Target, the ACT domain-containing protein ACR from flowering plants: MFHFSLLVVESADRPGLLVDLVKIIADINITVQSGEFDTEGLLAKAKFHVSYRGKPLIKALQQVLANSLRYFLRRPTTEDASF

Starting design, a 94-residue minibinder: DPDNSPFRLFILHLANLSEEEREEYVEEAAAGAGDNPEAKREVREAYEEFAERVLAIKADDSLSLEEKERRFRRAFERYLDDLQRILSEAEAQQ

Structure prediction before any mutation:
């Protein structure tokens, strides 16, 4: 608990959004203590209490991780076929 | 489709940002350092190393799907470690 930071990810809501987030976070070597997920209109907001290698993420890195996820969550799924 | 796990797609998408998206992403990633051109340059370099590594892993036909996933994970961990160092150092200079 003392070693956890709050990761907040906001994105346009869509089917499968939460499942995608949970699966990505589970595969990242980031420990998740707890999470909340809320929707309001067309927007979704996910909050995760996380740590990285037993330490809290600094605020700047929390923002980078949230932005990295947001870029993925917003993109058209047609790009998946090119990989 | 086993080749299209959300994690794999996340990593590949992040590594394949367009030039425009990369500039925006690097600017946002360095924002925590304030107006700090050196931190921004180091963030860009860390991102470019990550992206190069991911694309090399993707292109390596000798690797199984599971081995690629492990290497993607390690590449992302190295990227996060680099960013934490860069941004912590820049924050201390403020």
């Amino acid at each position: 608990m003392f070693h956890f930071s709050l990761l907040v990810v906001e994105s346009a809501d869509r089917p499968g959004l939460l499942v995608d987030l949970v699966k990505i976070i589970a595969d990242i070597n980031i420990t998740v203590q707890s999470g909340e997920f809320d929707t309001e209109g067309l927007l979704a907001k996910a909050k995760f209490h996380v740590s990285y290698r037993g330490k809290p993420l600094i605020k700047a890195l929390q923002q980078v991780l949230a932005n990295s996820l947001r870029y993925f969550l917003r993109r058209p799924t047609t790009e998946d076929a090119s990989f | 489709d086993p080749d299209n796990s959300p994690f794999r797609l996340f990593i590949l998408h992040l590594a394949n940002l367009s030039e425009e998206e990369r500039e925006e992403y690097v600017e946002e990633a360095a924002a925590g350092a304030g107006d700090n051109p050196e931190a921004k340059r180091e963030v860009r370099e860390a991102y470019e190393e990550f992206a190069e590594r991911v694309l090399a892993i993707k292109a390596d036909d000798s690797l199984s799907l599971e081995e690629k996933e492990r290497r993607f994970r390690r590449a992302f961990e190295r990227y996060l470690d680099d960013l934490q160092r860069i941004l912590s150092e820049a924050e201390a200079q403020q």

The site is a largely helical face of the target. Its nonpolar residues include Ile24, Ile28, Leu61, Val64, Leu69 and Phe72, interspersed with polar ones such as Asp27, Ser68 and Tyr71, while loops supply Asn29, Tyr52 and Arg53. The binder meets it with helices 1, 2 and 4.

Every structure and outcome here is a computer prediction, not a measurement. Edits are always to the binder, and each mutant is made from and compared with the incumbent, the best design so far.

## Mutant 1

Q: Binder Phe10 rests on target Ile24, Ser68, Leu69 and Phe72, while Glu28 grazes target Asn67 and Tyr71. Does F10Y/E28L leave affinity intact?

A: No, predicted affinity drops. Tyr10 keeps the same neighbors and hydrogen-bonds to target Ser68, but binder Tyr25 loses its own bond to that serine. Leu28 remains peripheral. The added hydroxyl may simply compete for a partner already in use.

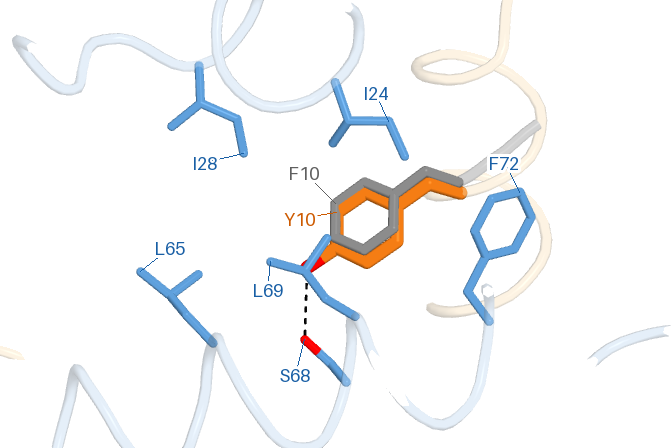
F10Y near target Ile24, Ser68, Leu69 and Phe72, with the old side chain gray, the new one orange and target residues blue. In every panel, a dashed line is a polar contact in that particular model; some don't hold up in repeat predictions, and the text doesn't count them.

## Mutant 2

Q: On binder helix 4, Phe76 contacts target Ile28 and Leu65, and Leu80 contacts target Tyr52. How would you rate F76Q/L80V?

A: Very harmful, the prediction says, and no reliable pose emerges. A polar amide and a shorter side chain probably cover this nonpolar surface poorly.

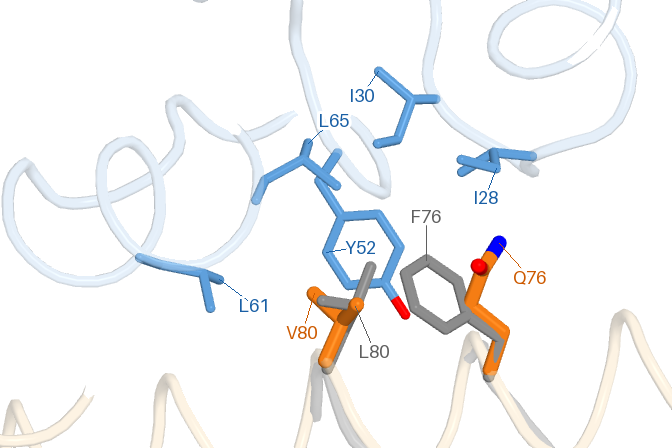
F76Q/L80V laid onto the earlier pose, near target Ile28, Tyr52 and Leu65.

## Mutant 3

Q: Binder Leu9 lies against target Phe72 and Asp80, and Leu87 against target Ala60. True or false: with L9Q/L87I, the binder no longer binds as well as the incumbent.

A: True, it is predicted to bind far less well. Gln9 hydrogen-bonds to target Arg75, Ile87 touches target Ile58, and the binder shifts, pulling its Pro6 off target Asp20, Lys23 and Ile24. Losing leucine's cover of Phe72 may contribute.

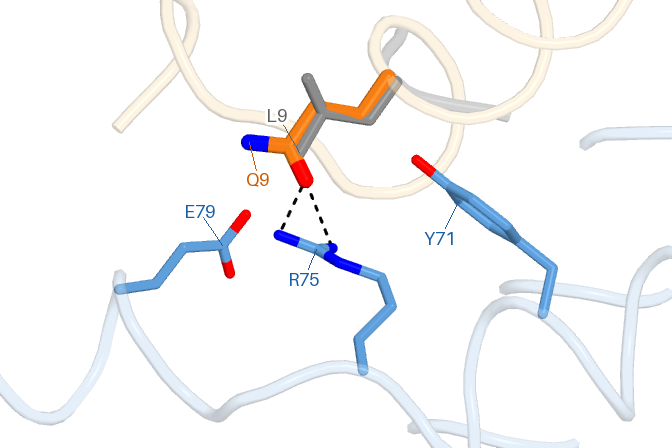
L9Q near target Tyr71 and Arg75, with the old binder laid onto the new pose.

## Mutant 4

Q: Binder Asn16 touches target Phe83, and Leu80 sits against target Tyr52. Tell me if N16M/L80I compromises binding.

A: Yes, predicted binding is severely compromised, and the model cannot place the binder with confidence. Isoleucine is as hydrophobic as leucine but branches nearer the backbone, so shape may matter at position 80. Met16 could also be responsible.

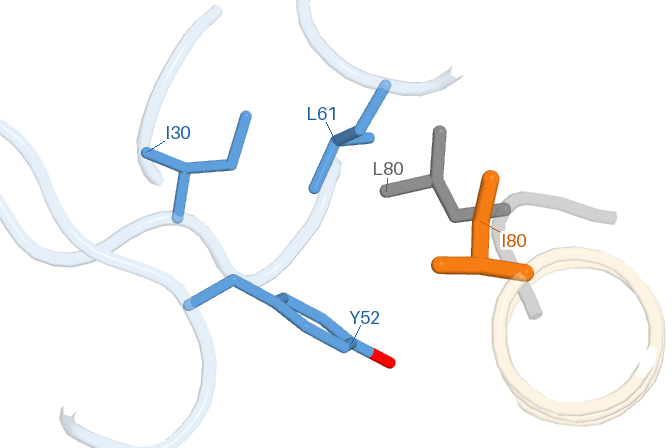
L80I near target Ile30, Tyr52 and Leu61.

## Mutant 5

Q: Binder Tyr25, on helix 2, hydrogen-bonds to target Ser68 and lies across Ser68 and Tyr71. Lys58, on helix 3, only brushes target Phe83. Does affinity survive Y25K/K58H?

A: No, computed affinity falls steeply and the pose becomes uncertain. The likelier cause is Lys25, which puts a flexible, charged chain where a flat ring sat.

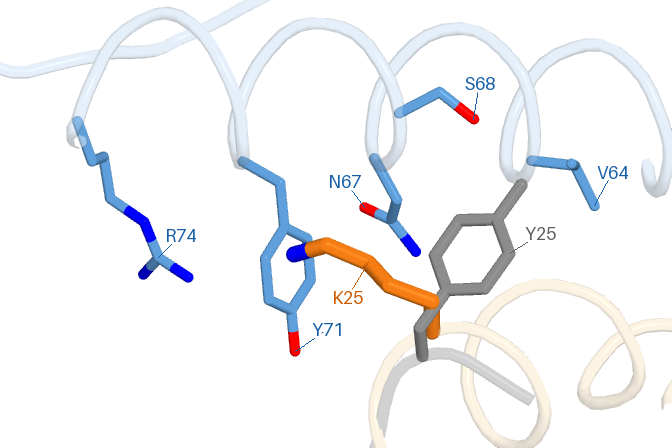
Y25K laid onto the earlier pose, near target Ser68 and Tyr71.

## Mutant 6

Q: Binder Glu28 skims target Asn67 and Tyr71, and Leu80 leans on target Tyr52. Rate E28D/L80H as a modification.

A: Very harmful, most likely, with no dependable pose predicted. Valine, isoleucine and histidine at position 80 have all accompanied this result. That suggests leucine fits best, although each came with a second edit.

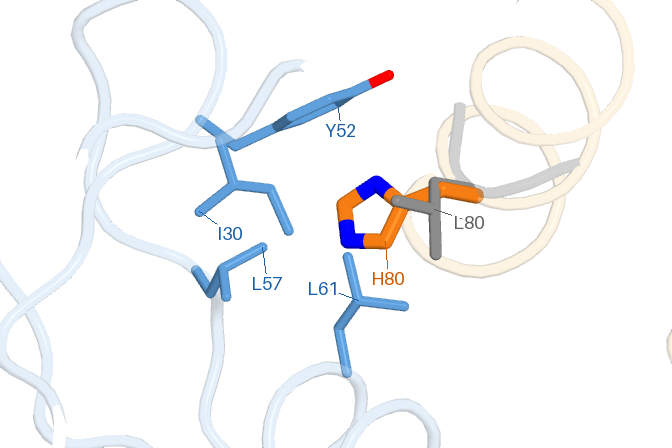
L80H laid onto the earlier pose, near target Ile30, Tyr52 and Leu61.

## Mutant 7

Q: Binder Leu9 and Phe10 both contact target Phe72, with Phe10 also on Ile24, Ser68 and Leu69. Binder Glu21 touches target Tyr71. True or false: L9R/F10M/E21D weakens binding.

A: True, predicted binding is weaker. Arg9 keeps Phe72 and Asp21 gains a salt bridge to target Arg74, but Met10 no longer reaches Ser68. Methionine may fill this hollow less completely than a ring.

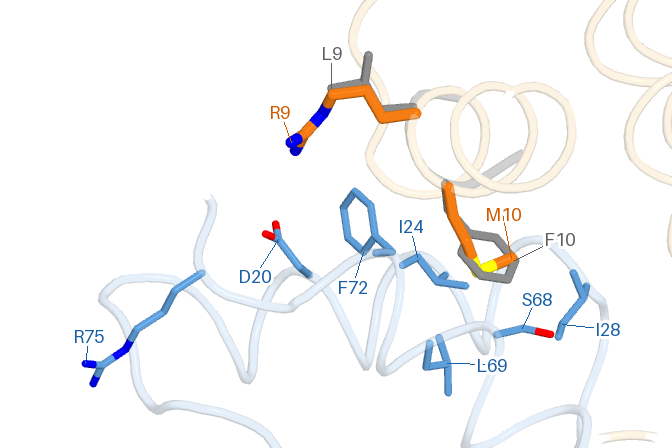
F10M and L9R near target Ile24, Ser68, Leu69 and Phe72.

## Mutant 8

Q: Binder Phe7 covers target Asp27 and Ile28, while Leu87, near the end of helix 4, reaches only target Ala60. Tell me if F7L/L87F compromises binding.

A: It doesn't; it is predicted to strengthen it, and this mutant becomes the incumbent. Leu7 keeps only Asp27, but Phe87 spreads over target Ile58, Ala60, Leu61 and Val64. The broad ring probably covers a hydrophobic patch that neither leucine nor isoleucine spans.

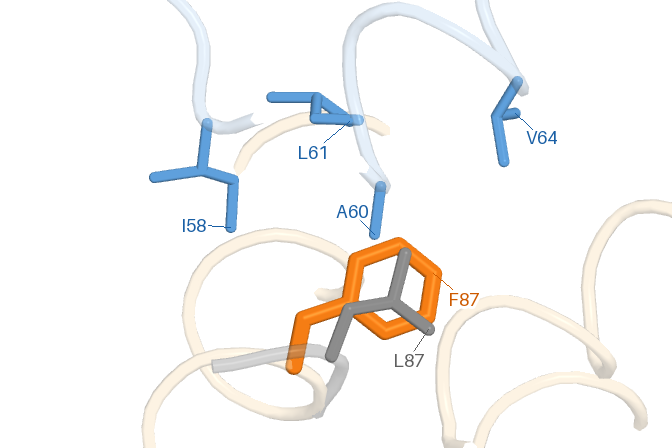
L87F near target Ile58, Ala60, Leu61 and Val64.

## Mutant 9

Q: Binder Phe10 still sits among target Ile24, Ser68, Leu69 and Phe72, and Glu24 touches and hydrogen-bonds to target Tyr71. Does F10Y/E24Q preserve affinity?

A: No, modelled affinity drops sharply, and no trustworthy pose remains. Both Tyr10 mutants lose ground, hinting that a hydroxyl is unwelcome in this mostly nonpolar hollow. The steeper fall could reflect Gln24 or the changed incumbent.

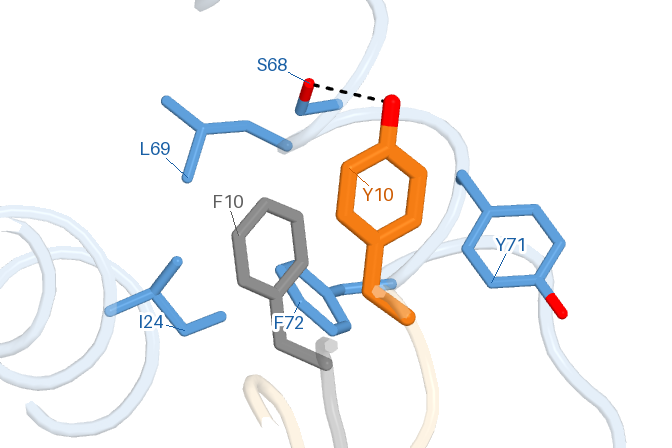
F10Y near target Ile24, Ser68, Leu69 and Phe72.

## Mutant 10

Q: Binder Leu14 rests on target Ser68, and Glu77 hydrogen-bonds to target Asn29. How does L14Y/E77R rate?

A: Very harmful, by prediction. The binder shifts, with Tyr14 landing on target Val64 and Arg77 touching Asn29 without the hydrogen bond. Tyrosine may be too bulky here, and arginine brings positive charge toward target Arg53.

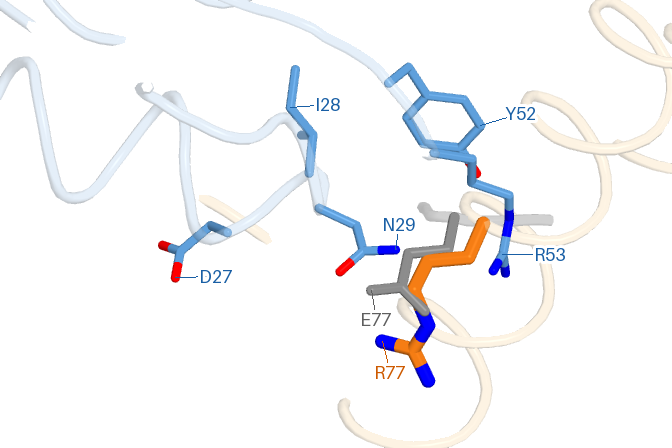
E77R near target Asn29, Tyr52 and Arg53.

## Mutant 11

Q: Binder Leu14 contacts target Ser68, and Arg73 lies against target Asp27. True or false: with L14K/R73M, the binder falls short of the incumbent.

A: True, it is expected to bind much less well. Lys14 stays on Ser68, but Met73 hardly reaches the target, and binder His13 and Glu24 lose their hydrogen bonds to target Tyr71. Burying a charge at 14 and removing one beside acidic Asp27 are both plausible costs.

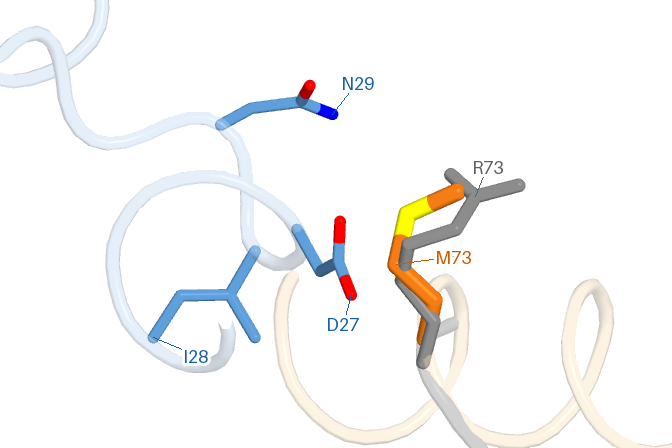
R73M near target Asp27, Ile28 and Asn29.

## Mutant 12

Q: Binder His13 hydrogen-bonds to the backbone of target Tyr71 and touches target Phe72 and Phe83. Binder Gln84 rests on target Leu61. Tell me if H13T/Q84E compromises binding.

A: No, predicted binding improves, making this the new incumbent. Thr13 settles against target Tyr71 and Arg75, and Glu84 forms a salt bridge with target Lys55. The charge pair or the smaller side chain may help, but the contacts leave the gain unclear, since three hydrogen bonds to Tyr71 disappear.

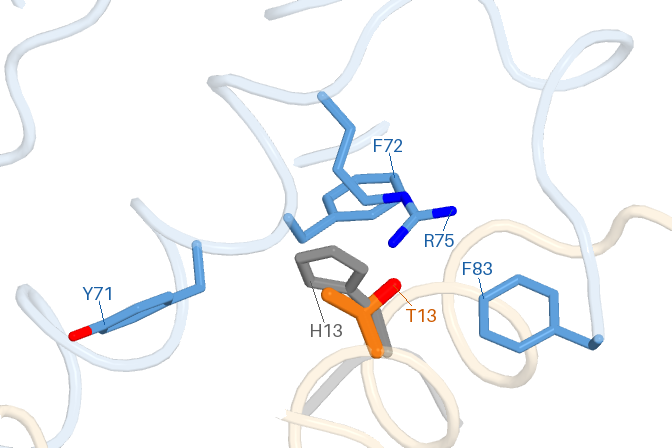
H13T near target Tyr71, Phe72, Arg75 and Phe83.

## Mutant 13

Q: Binder Asn36, in a loop, has no lasting target contact, and Glu69 sits near the like-charged target Asp27. Does N36S/E69F leave affinity intact?

A: Yes, predicted affinity is about the same, so the incumbent stays. Ser36 remains clear of the target, and Phe69 rests on Asp27. The repulsion it removes was probably minor.

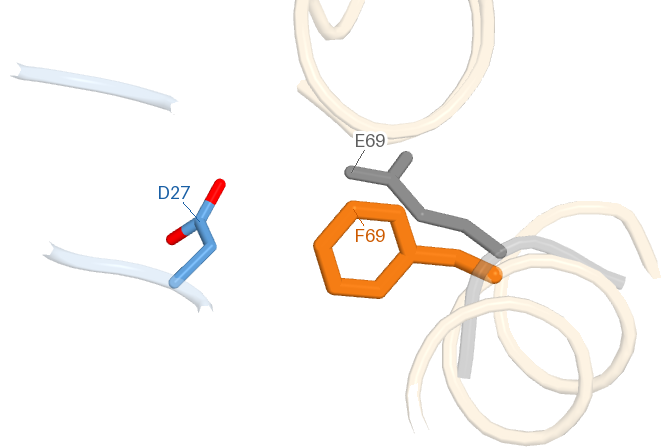
E69F beside target Asp27.

## Mutant 14

Q: Binder Leu12 touches target Phe83, Ala29 just brushes target Val64, and Glu84 pairs with target Lys55. Rate L12F/A29V/E84M.

A: Harmful, according to the model. Phe12 keeps Phe83, Val29 meets Val64, and Met84 trades the salt bridge for target Tyr52 and Leu61. Meanwhile binder Leu80 loses Tyr52, and Leu83 and Phe87 lose Leu61, so methionine may be displacing its own neighbors.

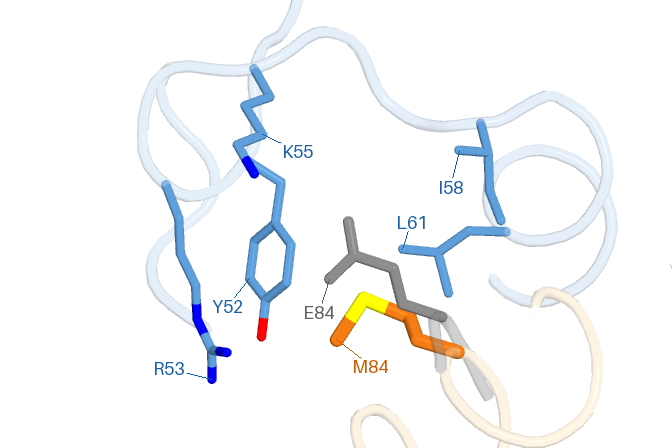
E84M near target Tyr52, Lys55 and Leu61.

## Mutant 15

Q: Binder Gly32 grazes target Ala60, while Asp81 hydrogen-bonds to target Tyr52 and forms a salt bridge with target Arg53. True or false: G32M/D81R weakens binding.

A: False; it is predicted to bind about as well, and the incumbent stands. Arg81 gives up both bonds and faces a like charge, while Met32 gains target Ala60, Gln63 and Val64. The effects may cancel, or both may be small.

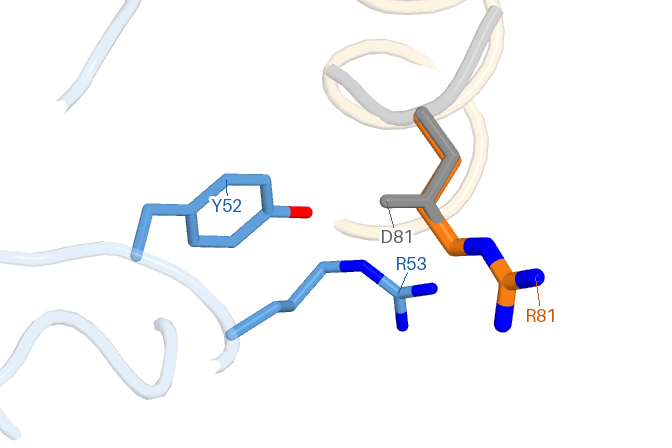
D81R near target Tyr52 and Arg53.

## Mutant 16

Q: Binder Leu12 contacts target Phe83, Gly32 skims target Ala60, and Phe76 covers target Ile28 and Leu65. Tell me if L12N/G32R/F76R compromises binding.

A: Yes, badly, in the prediction. Asn12 and Arg32 hydrogen-bond to target Ser82 and Gln63 respectively, and Arg76 pairs with target Asp27. Yet the pose shifts, and binder Phe10 leaves target Ile24. As with glutamine, a polar residue at 76 seems a poor substitute for the ring.

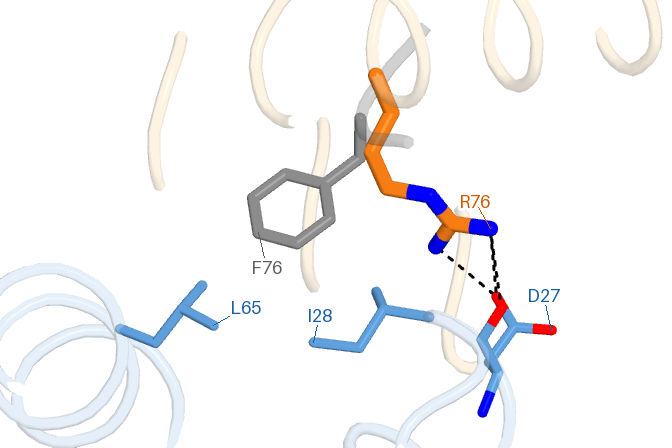
F76R near target Asp27, Ile28 and Leu65.

## Mutant 17

Q: Binder Arg73 lies on target Asp27, and Glu77 touches target Ile28 and hydrogen-bonds to Asn29. Does affinity hold up with R73H/E77W?

A: No, computed affinity drops a long way. His73 and Trp77 bond to the backbone of target Asp27 and Ile28 respectively, but binder Leu80 loses target Tyr52. Tryptophan may crowd this corner, and histidine largely lacks arginine's charge.

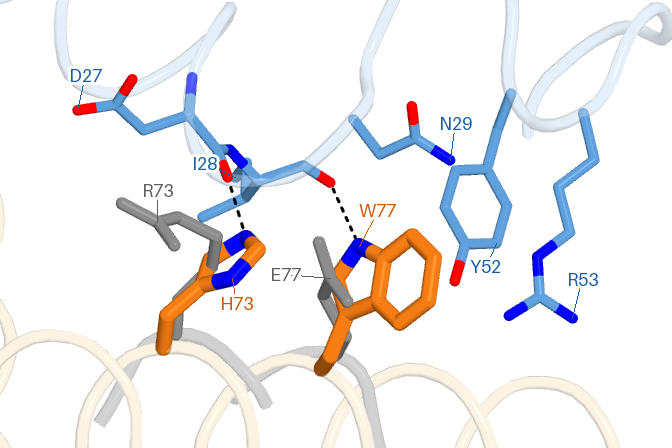
E77W and R73H near target Asp27, Ile28, Asn29 and Tyr52.

## Mutant 18

Q: Binder Leu7 touches target Asp27, Tyr25 bonds to target Ser68 and lies on Tyr71, and Glu77 meets target Ile28 and Asn29. How would you rate L7A/Y25F/E77I?

A: Beneficial, the model predicts, and it becomes the incumbent. Ala7 still touches Asp27, Phe25 keeps Ser68 and Tyr71 without a hydroxyl, and Ile77 nestles against Ile28 and Asn29. Binder Glu24 regains its bond to Tyr71, while Glu84 loses target Lys55. Compact nonpolar packing may outweigh the lost polar bonds, though no single edit can be credited.

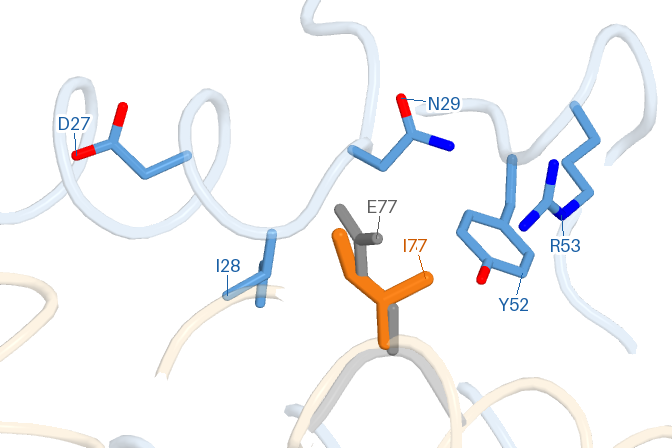
E77I near target Asp27, Ile28 and Asn29.

## What the target wants

The best design is mutant 18, which carries F7A/H13T/Y25F/E77I/Q84E/L87F relative to the start. It is predicted to bind far better than the starting design, with a confidently modelled interface.

Final sequence: DPDNSPARLFILTLANLSEEEREEFVEEAAAGAGDNPEAKREVREAYEEFAERVLAIKADDSLSLEEKERRFRRAFIRYLDDLERIFSEAEAQQ

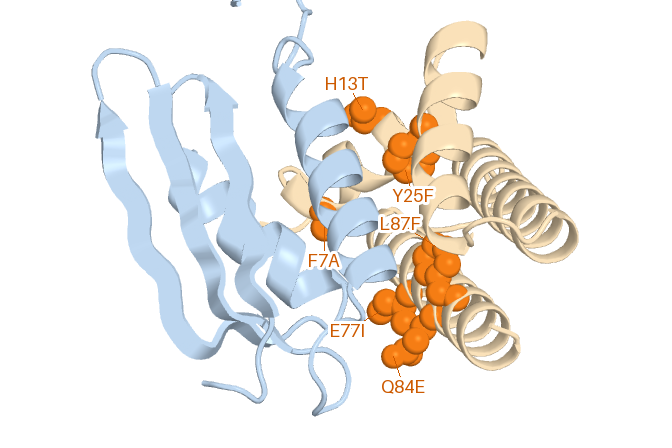
The final complex, with the target pale blue, the binder pale orange and side chains that differ from the start as orange spheres.

The predictions favor a well-fitted hydrophobic core, though the evidence comes from combined edits. They point to phenylalanine at four binder positions: 10 among target Ile24, Leu69 and Phe72, 25 on target Ser68 and Tyr71, 76 on target Ile28, and 87 across target Ile58, Ala60, Leu61 and Val64. They also favor leucine at 14 against target Ser68 and at 80 against target Tyr52, with a compact isoleucine at 77. Small side chains suffice at 7 and 13.

Around that core, the predictions support keeping binder Arg73 beside target Asp27. Binder Glu21, Glu28 and Asp81 pair with target arginines in the final model, although Asp81 appears replaceable.

What they disfavor is polar or charged replacements at binder positions 9, 10, 25 and 76, any of the tested substitutes at 14 and 80, and very large side chains at 77. New hydrogen bonds and salt bridges repeatedly appear in mutants with weaker predicted binding, so they seem a poor trade for disturbed packing.